Mutating an antibody Fv against a putative bacteriophage protein from Serratia

The starting design is an antibody Fv that sits across the N-terminal tail, several strands and a loop of its target, a putative bacteriophage protein from Serratia. All structures and effects on binding here are a model's predictions, not measurements.

Target sequence: MSMSNIQLKLKRRCDFADMFVAGAFSKVVATKNDKGRWQLFGLSTAGNMAVFVEKARGDVREWSGLDYLAKFCANIGIEKWEVHARIK

Starting design: VH: EVQLLESGGGLVQPGGSLRLSCAASGFTSDDAIESWVRQAPGKGLEWVSTIGVDGASTYDAESVKGRFTISRDNSKNTLYLQMNSLRAEDTAVYYCAKFDVLKYLTGSYKEAIPWGQGTLVTVSS VL: QSALTQPRSVSGSPGQSVTISCTGTRSDIGGSDGISWYQQHPGKAPKVIIYDVSERPSGVPDRFSGSKSGNTASLTISGLQAEDEADYYCSADDDGKMLFGGGTKVTVL

Predicted starting complex, target first:
Amino acid sequence: MSMSNIQLKLKRRCDFADMFVAGAFSKVVATKNDKGRWQLFGLSTAGNMAVFVEKARGDVREWSGLDYLAKFCANIGIEKWEVHARIK
Amino acid sequence: EVQLLESGGGLVQPGGSLRLSCAASGFTSDDAIESWVRQAPGKGLEWVSTIGVDGASTYDAESVKGRFTISRDNSKNTLYLQMNSLRAEDTAVYYCAKFDVLKYLTGSYKEAIPWGQGTLVTVSS
Amino acid sequence: QSALTQPRSVSGSPGQSVTISCTGTRSDIGGSDGISWYQQHPGKAPKVIIYDVSERPSGVPDRFSGSKSGNTASLTISGLQAEDEADYYCSADDDGKMLFGGGTKVTVL
């Protein structure tokens, strides 16, 4: 944790998709929060910024199932993404 | 068990070159930020260089910029530091350190990757 | 000069508390939570004992605690024990550059 300050940013669907198309992310990751709901973020190429998909101003968008998240990814052209389910 | 092992240190004359390696075992991540940190005898810790998760974004301390090049080979799970135009003030134990950004962002991450024991570089006439 | 300012030494008796300060600027300590503390015993590699201002990695006793106020981060060691005698370094990130303090020797009397 001593190596960098990870910046967390929120972007609405269109801006998130624009960043993906522009090559801003080294990967796109689905992770499960403490409530058991899925969130999606793009990790910057250097790894010092993570961009979460925003639902509303200030709120991270959540999905109740991976099939819904897969549809979201497909609709914006994301063909490869990772699932990390190890959340305590 | 996760381990980092630095190697490639030794005695070299001013103006010479060395390449340091940091081999990781028990740990594989393409999503780590990786750094070299050095410590001159009897002195404090000094950051040297960092490579981002893309393996291309690099950050160098001003004291080594243009002389040292950090790189990594994910297929060998190994971090490198190419040191050129060495000076007496580069004499230090060199440590590698890795930060798994993805585990940090996706889990209740409570583990730190231990630093290795370091490799000694001595620059002396 | 070190980018972050720490006292050269602090001391305490067994069972007491000591606090080590780490002062920087708005661009590193004040504006970022990427602040860590390292413990280094003689002849050993540094070990991370605090990250993100106040978080402890697994295996680090809860008598180690971290905080920050303004441009100063603090490490507190409560219930001081003989094995806590070591050098302690703070670190911060400033726009991808990793900064270290000059180190503080903790002596257990």

Numbering is sequential along each chain. Binder residues carry VH or VL, and all others belong to the target. In CDR-H3, VH Phe99 lies against the tail at Met1, Met3 and Ile6, while VH Leu102, VH Leu105 and VH Thr106 cover the strands around Phe41. CDR-H2 meets the loop from Thr45 to Gly47, VH Asp31 forms a salt bridge with Lys27, and VL helps hold the tail. Each design is made from and compared with the best so far, called the reference.

How would you characterise the binding outcome of VH Val53Trp + VH Leu102Ile?

Prediction: Impaired binding. In CDR-H2, VH Trp53 gives up valine's backbone hydrogen bond with Ala46, bonds to the Ser44 backbone and spreads over Ile6, Leu43 and Gly47 to Met49. VH Ile102 keeps leucine's partners, Val29, Phe41 and His84. The pose shifts and CDR-H3 loses contacts elsewhere, perhaps to accommodate the bulky ring, though neither mutation is isolated.

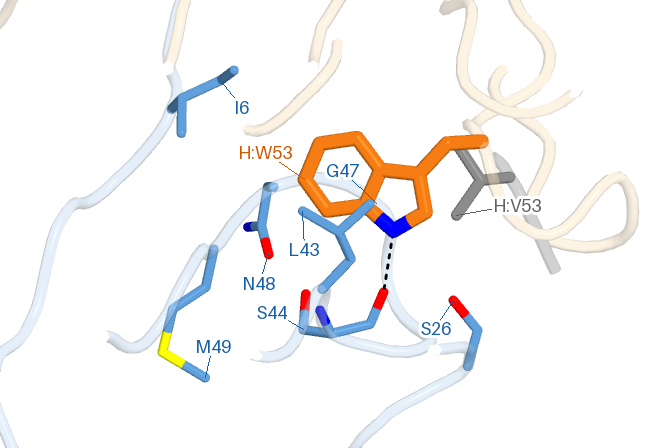
VH Val53Trp near Ile6, Leu43, Ser44 and Gly47, with the old side chain gray, the new one orange and target residues blue. Each close-up shows one of several predicted models, with close polar atoms joined by dashes; the discussion ignores those that don't recur across predictions.

True or false: does VH Val53Ile + VL Asp93Thr bind less tightly than the reference?

Prediction: False; it binds more tightly. VH Ile53 preserves the Ala46 backbone bond and the Gly47 contact, and adds packing against Leu43 and Ala46. In CDR-L3, VL Thr93 rests against Asn5 as aspartate did. A slightly longer hydrophobic side chain may fill the space by Leu43 better, although removing the VL charge could also help. Both mutations enter the reference.

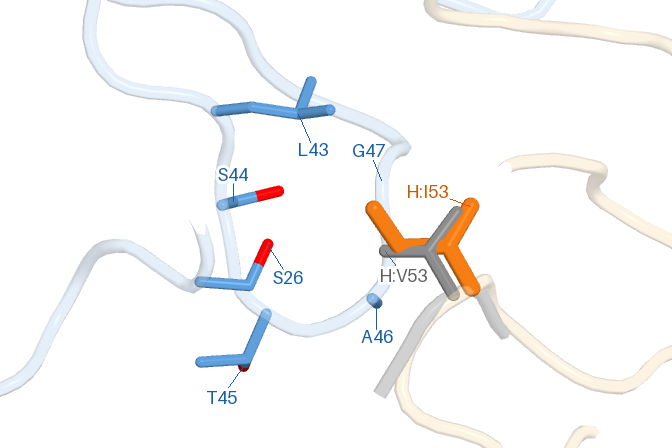
VH Val53Ile beside Leu43, Ala46 and Gly47.

With VL Gly34Pro, is binding tightened or loosened?

Prediction: Seemingly neither. This CDR-L1 glycine only grazes Met3, Ser4 and Asn5, and proline grazes just Ser4, while VL Ser36 gains a hydrogen bond to Ser4. The loop appears to tolerate a stiffer residue without profiting from it. The reference stays.

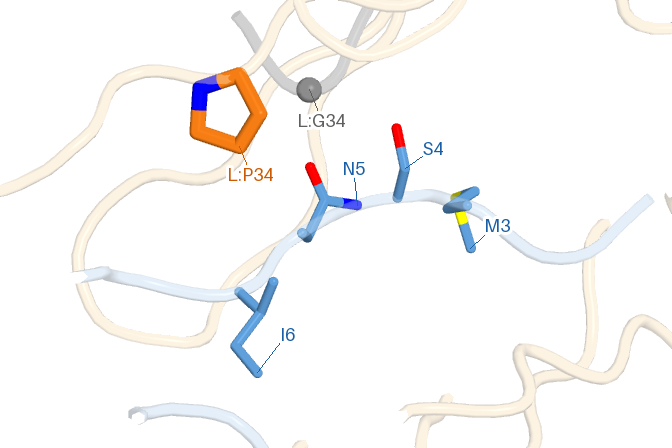
VL Gly34Pro next to Met3, Ser4 and Asn5.

Does VL Asp33Asn + VL Gly96Phe outperform the reference at binding?

Prediction: Yes, it outperforms. Neither original residue has a steady target contact. VL Asn33 now brushes Ser4 from CDR-L1, and VL Phe96 in CDR-L3 lies against Ala46 and Asn48. Asn48 also trades a hydrogen bond with VH Tyr59 for one with VL Asp95. The ring covering more of the loop is a plausible cause, but the credit belongs to the pair, and both are kept.

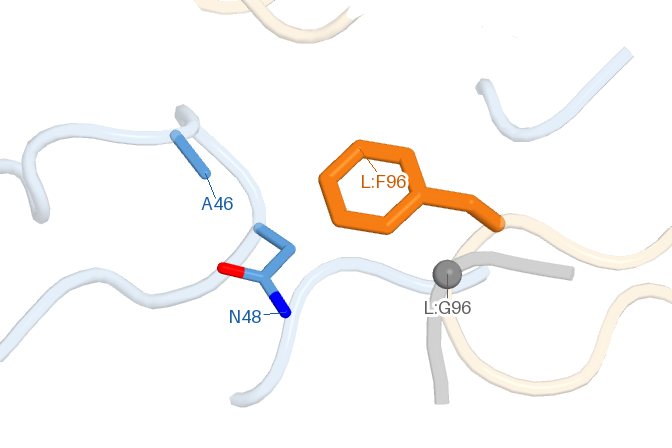
VL Gly96Phe with Ala46 and Asn48.

What would you expect from VH Leu102Tyr + VL Tyr51Gln?

Prediction: Expect much weaker binding. VH Tyr102 retains His84 but loses the hydrophobic Val29 and Phe41. In the framework, VL Gln51 touches Ser2 where tyrosine lay against Met3. Both changes give up nonpolar contact, so either could be costly.

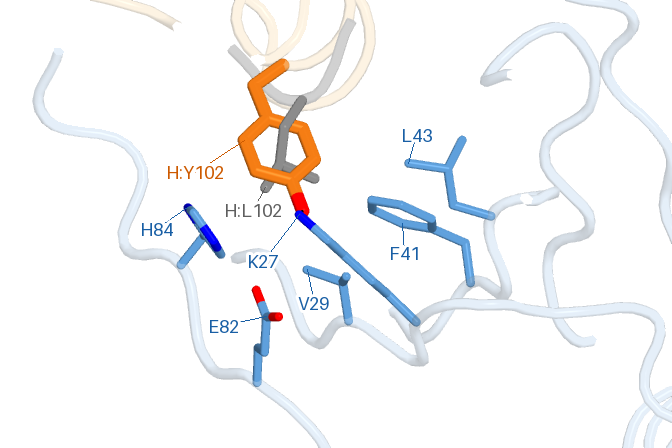
VH Leu102Tyr among Val29, Phe41 and His84.

How would you characterise binding after VH Asp54Gly + VL Tyr51Leu?

Prediction: Impaired binding. VH Asp54 touches Thr45 and forms a backbone hydrogen bond with it, whereas glycine makes no lasting contact, and VH Ile53 loses Thr45 too. VL Leu51 leaves Met3 and only skims Ser4. Glycine's flexibility may loosen CDR-H2, but the lost tyrosine could matter as well.

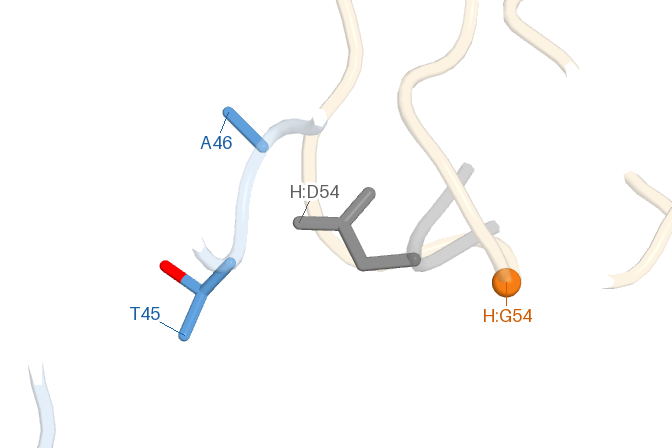
VH Asp54Gly beside Thr45 and Ala46.

True or false: does VH Asp31Asn bind less tightly than the reference?

Prediction: False; it binds more tightly. In CDR-H1, the salt bridge to Lys27 becomes a neutral hydrogen bond. VH Ile33 gains contact with Asn48, while VH Ile53 loses Thr45. An amide costs less to strip of water than a carboxylate, which may outweigh the lost charge pairing. This design becomes the reference.

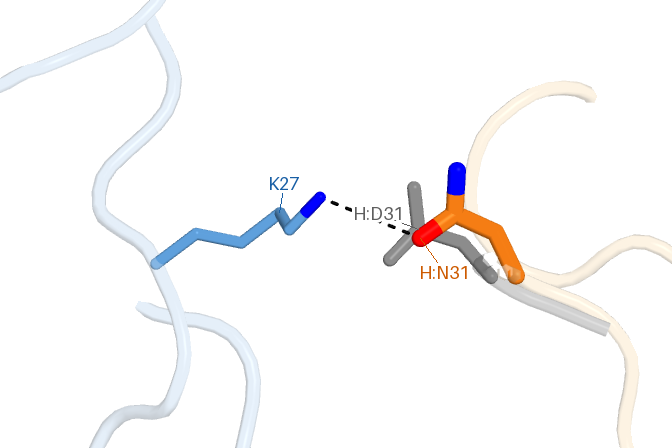
VH Asp31Asn with Lys27.

Does VL Asp95Asn tighten or loosen binding?

Prediction: Neither, by the look of it. The CDR-L3 aspartate hydrogen-bonds to Gln7 and Asn48, and asparagine keeps only the Asn48 bond. VL Val48 also loses Met1. The charge and the Gln7 bond seem dispensable, but the reference retains aspartate.

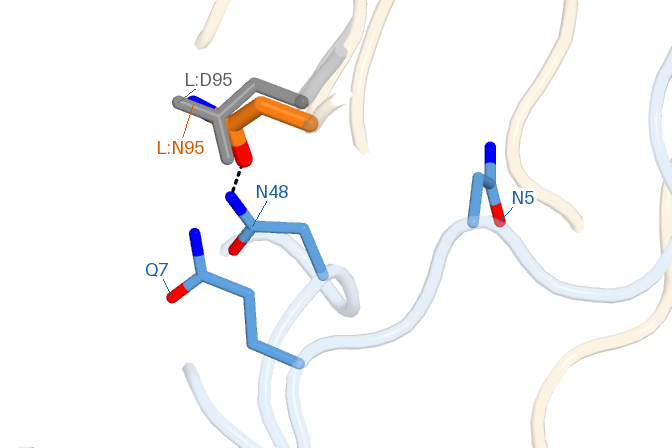
VL Asp95Asn near Gln7 and Asn48.

Does VH Ile53Asn outperform the reference at binding?

Prediction: No, it underperforms by a wide margin. Asparagine keeps the Ala46 backbone bond and the Gly47 contact but loses isoleucine's packing against Leu43 and Ala46. VH Ile33 and VH Asp54 also lose contacts with the loop. Although VH Val101 picks up Leu43, this lone mutation suggests that the site needs a hydrophobic side chain as well as the backbone bond.

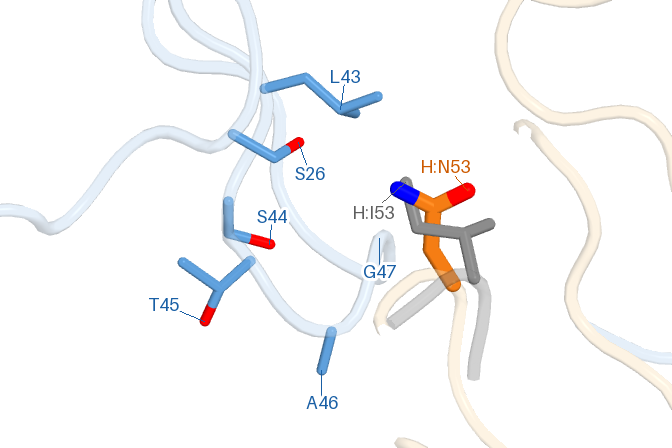
VH Ile53Asn beside Leu43, Ala46 and Gly47.

What would you expect if VH Leu105Tyr were applied?

Prediction: Expect weaker binding, likely. Tyrosine keeps leucine's Phe41 and Ala50, adds Ile6, Leu43 and Phe52, and hydrogen-bonds to the Gln7 backbone. However, Met1 loses contact with VH Trp115, VL Tyr38 and VL Val48. The larger ring may gain its local contacts at the expense of the tail's seating between the chains.

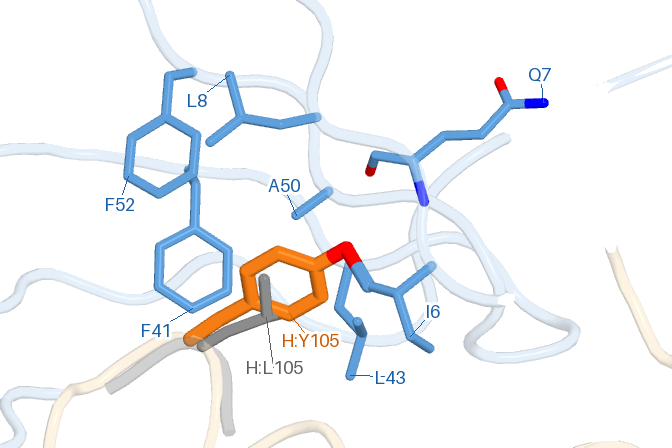
VH Leu105Tyr among Ile6, Gln7, Phe41, Leu43, Ala50 and Phe52.

How would you characterise the effect of VH Pro114Val + VL Met98Leu?

Prediction: Impaired binding. Neither proline nor valine at this CDR-H3 position steadily touches the target, and VL Leu98 in CDR-L3 meets Met1 and Met3 just as methionine does. Direct contacts therefore do not explain the result. The effect may be indirect, since VH contacts with Phe41, Ala46 and Asn48 are lost elsewhere.

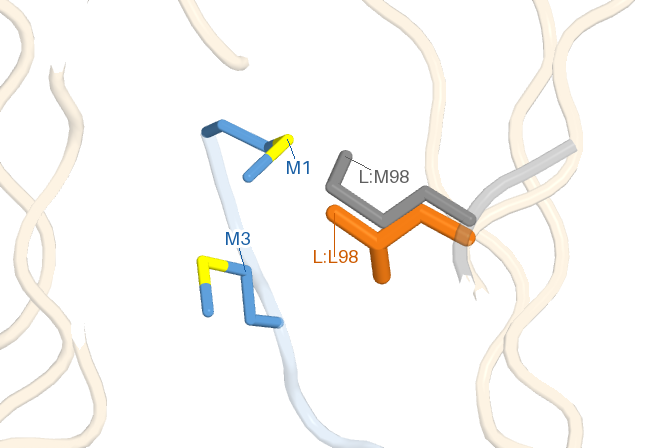
VL Met98Leu with Met1 and Met3.

True or false: does VH Thr106Ser + VL Tyr51Asn bind less tightly than the reference?

Prediction: True, it binds less tightly. VH Thr106 sits against Thr31, Phe41 and His84, while serine loses Phe41 and only brushes Thr31, His84 and Arg86. VL Asn51 loses tyrosine's by now faint contact with Ser2. Threonine's methyl group may help fill the strand surface, though the two mutations cannot be separated.

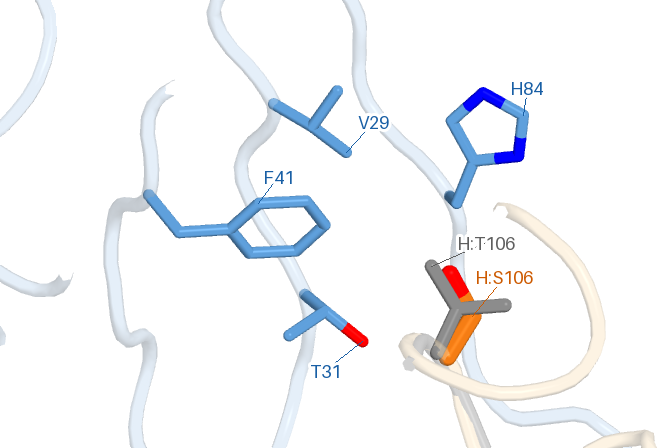
VH Thr106Ser near Thr31, Phe41 and His84.

With VH Ile33Phe + VH Ile53Tyr, is binding tightened or loosened?

Prediction: Greatly loosened, by the look of it. VH Phe33 in CDR-H1 keeps isoleucine's contacts with Gly47 and Asn48. VH Tyr53 retains Leu43, Gly47 and the Ala46 backbone bond, but trades packing against Ala46 for Ser26 and Lys27, hydrogen-bonding to Ser26. Met1 again loses its framework contacts. The added rings may crowd the loop and disturb the fit farther away.

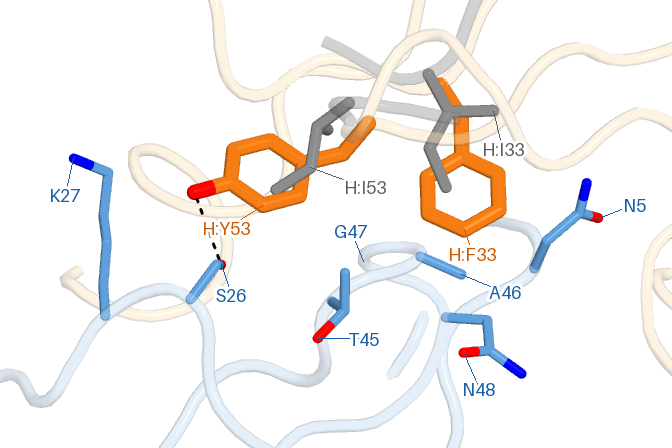
VH Ile33Phe and VH Ile53Tyr around Ser26, Lys27, Ala46, Gly47 and Asn48.

Does VH Phe99Met + VL Gly34Pro outperform the reference at binding?

Prediction: No, it falls far short. VH Met99 touches Ser2, Met3 and Ile6 as phenylalanine does, and VL Pro34 meets Ser4 and Asn5 more firmly than glycine. Those contacts do not account for the drop. Since the proline alone made little difference in an earlier reference, the likelier cause is the loss of a rigid aromatic support for the tail.

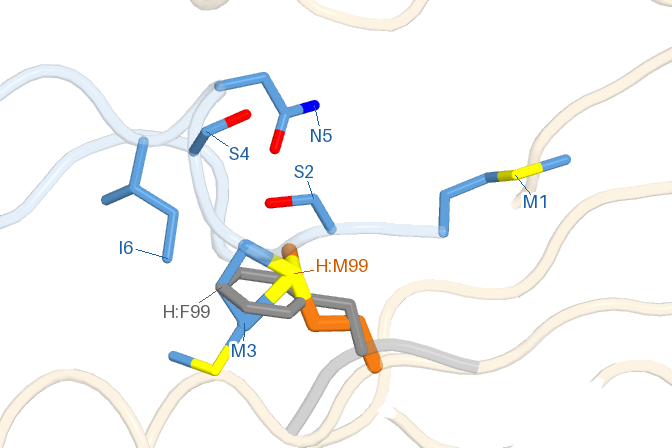
VH Phe99Met against Ser2, Met3 and Ile6.

What would you expect from VH Asp54Glu + VH Leu102Val?

Prediction: Expect much weaker binding. The longer VH Glu54 leaves Thr45 and Ala46 for Ser26 and a salt bridge with Lys27, and VH Ile53 loses both its packing and its backbone bond with Ala46. VH Val102 keeps Val29 and His84. The new charge pair may draw CDR-H2 off the loop, though the smaller valine could contribute too.

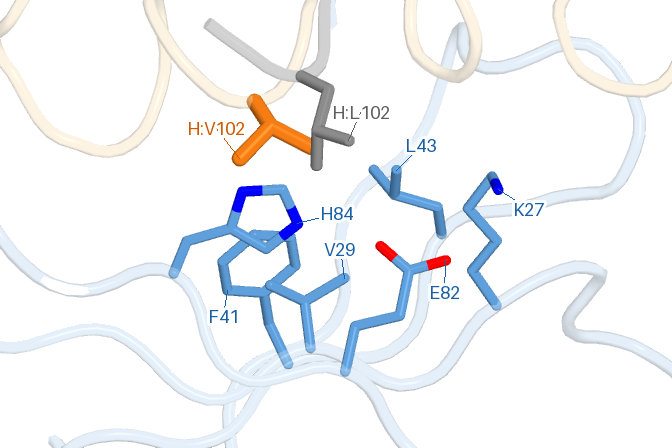
VH Leu102Val near Val29, Phe41 and His84.

The best design overall combines VH Asp31Asn + VH Val53Ile + VL Asp33Asn + VL Asp93Thr + VL Gly96Phe. It is predicted to bind far better than the starting design, and its modelled interface is confident.

Final design: VH: EVQLLESGGGLVQPGGSLRLSCAASGFTSDNAIESWVRQAPGKGLEWVSTIGIDGASTYDAESVKGRFTISRDNSKNTLYLQMNSLRAEDTAVYYCAKFDVLKYLTGSYKEAIPWGQGTLVTVSS VL: QSALTQPRSVSGSPGQSVTISCTGTRSDIGGSNGISWYQQHPGKAPKVIIYDVSERPSGVPDRFSGSKSGNTASLTISGLQAEDEADYYCSATDDFKMLFGGGTKVTVL

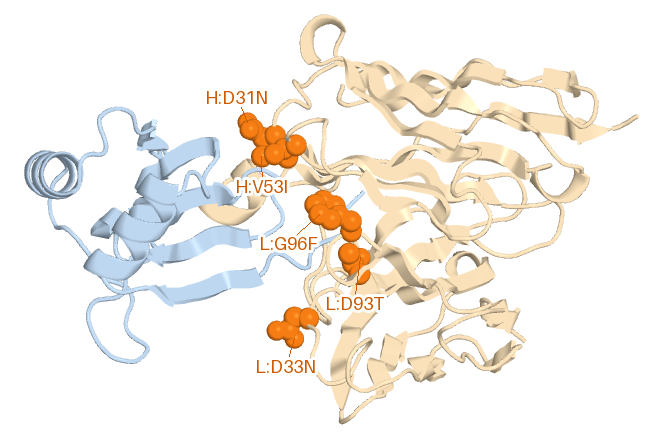
The whole final complex, with the target pale blue, the binder pale orange and side chains that differ from the start as orange spheres.

So what does this target want from a binder? At the loop from Thr45 to Asn48, the predictions favor a medium-sized hydrophobic side chain, VH Ile53, that reaches Leu43 while keeping the backbone bond to Ala46. They favor the short VH Asp54 beside it, VL Phe96 over Ala46 and Asn48, and a neutral hydrogen-bond partner, VH Asn31, for Lys27.

On the strands, they favor the moderately sized VH Leu102, VH Leu105 and VH Thr106. For the tail, they favor an aromatic VH Phe99 and an undisturbed seat for Met1 between the chains, with VL Tyr51 and VL Met98 left in place. Many of these preferences rest on paired mutations and are correspondingly less certain.

The predictions argue most directly against asparagine at VH 53 and tyrosine at VH 105, and more tentatively against large rings at VH 53. Extra contacts or a new salt bridge appear to be a poor trade when the hold on the loop or tail slips.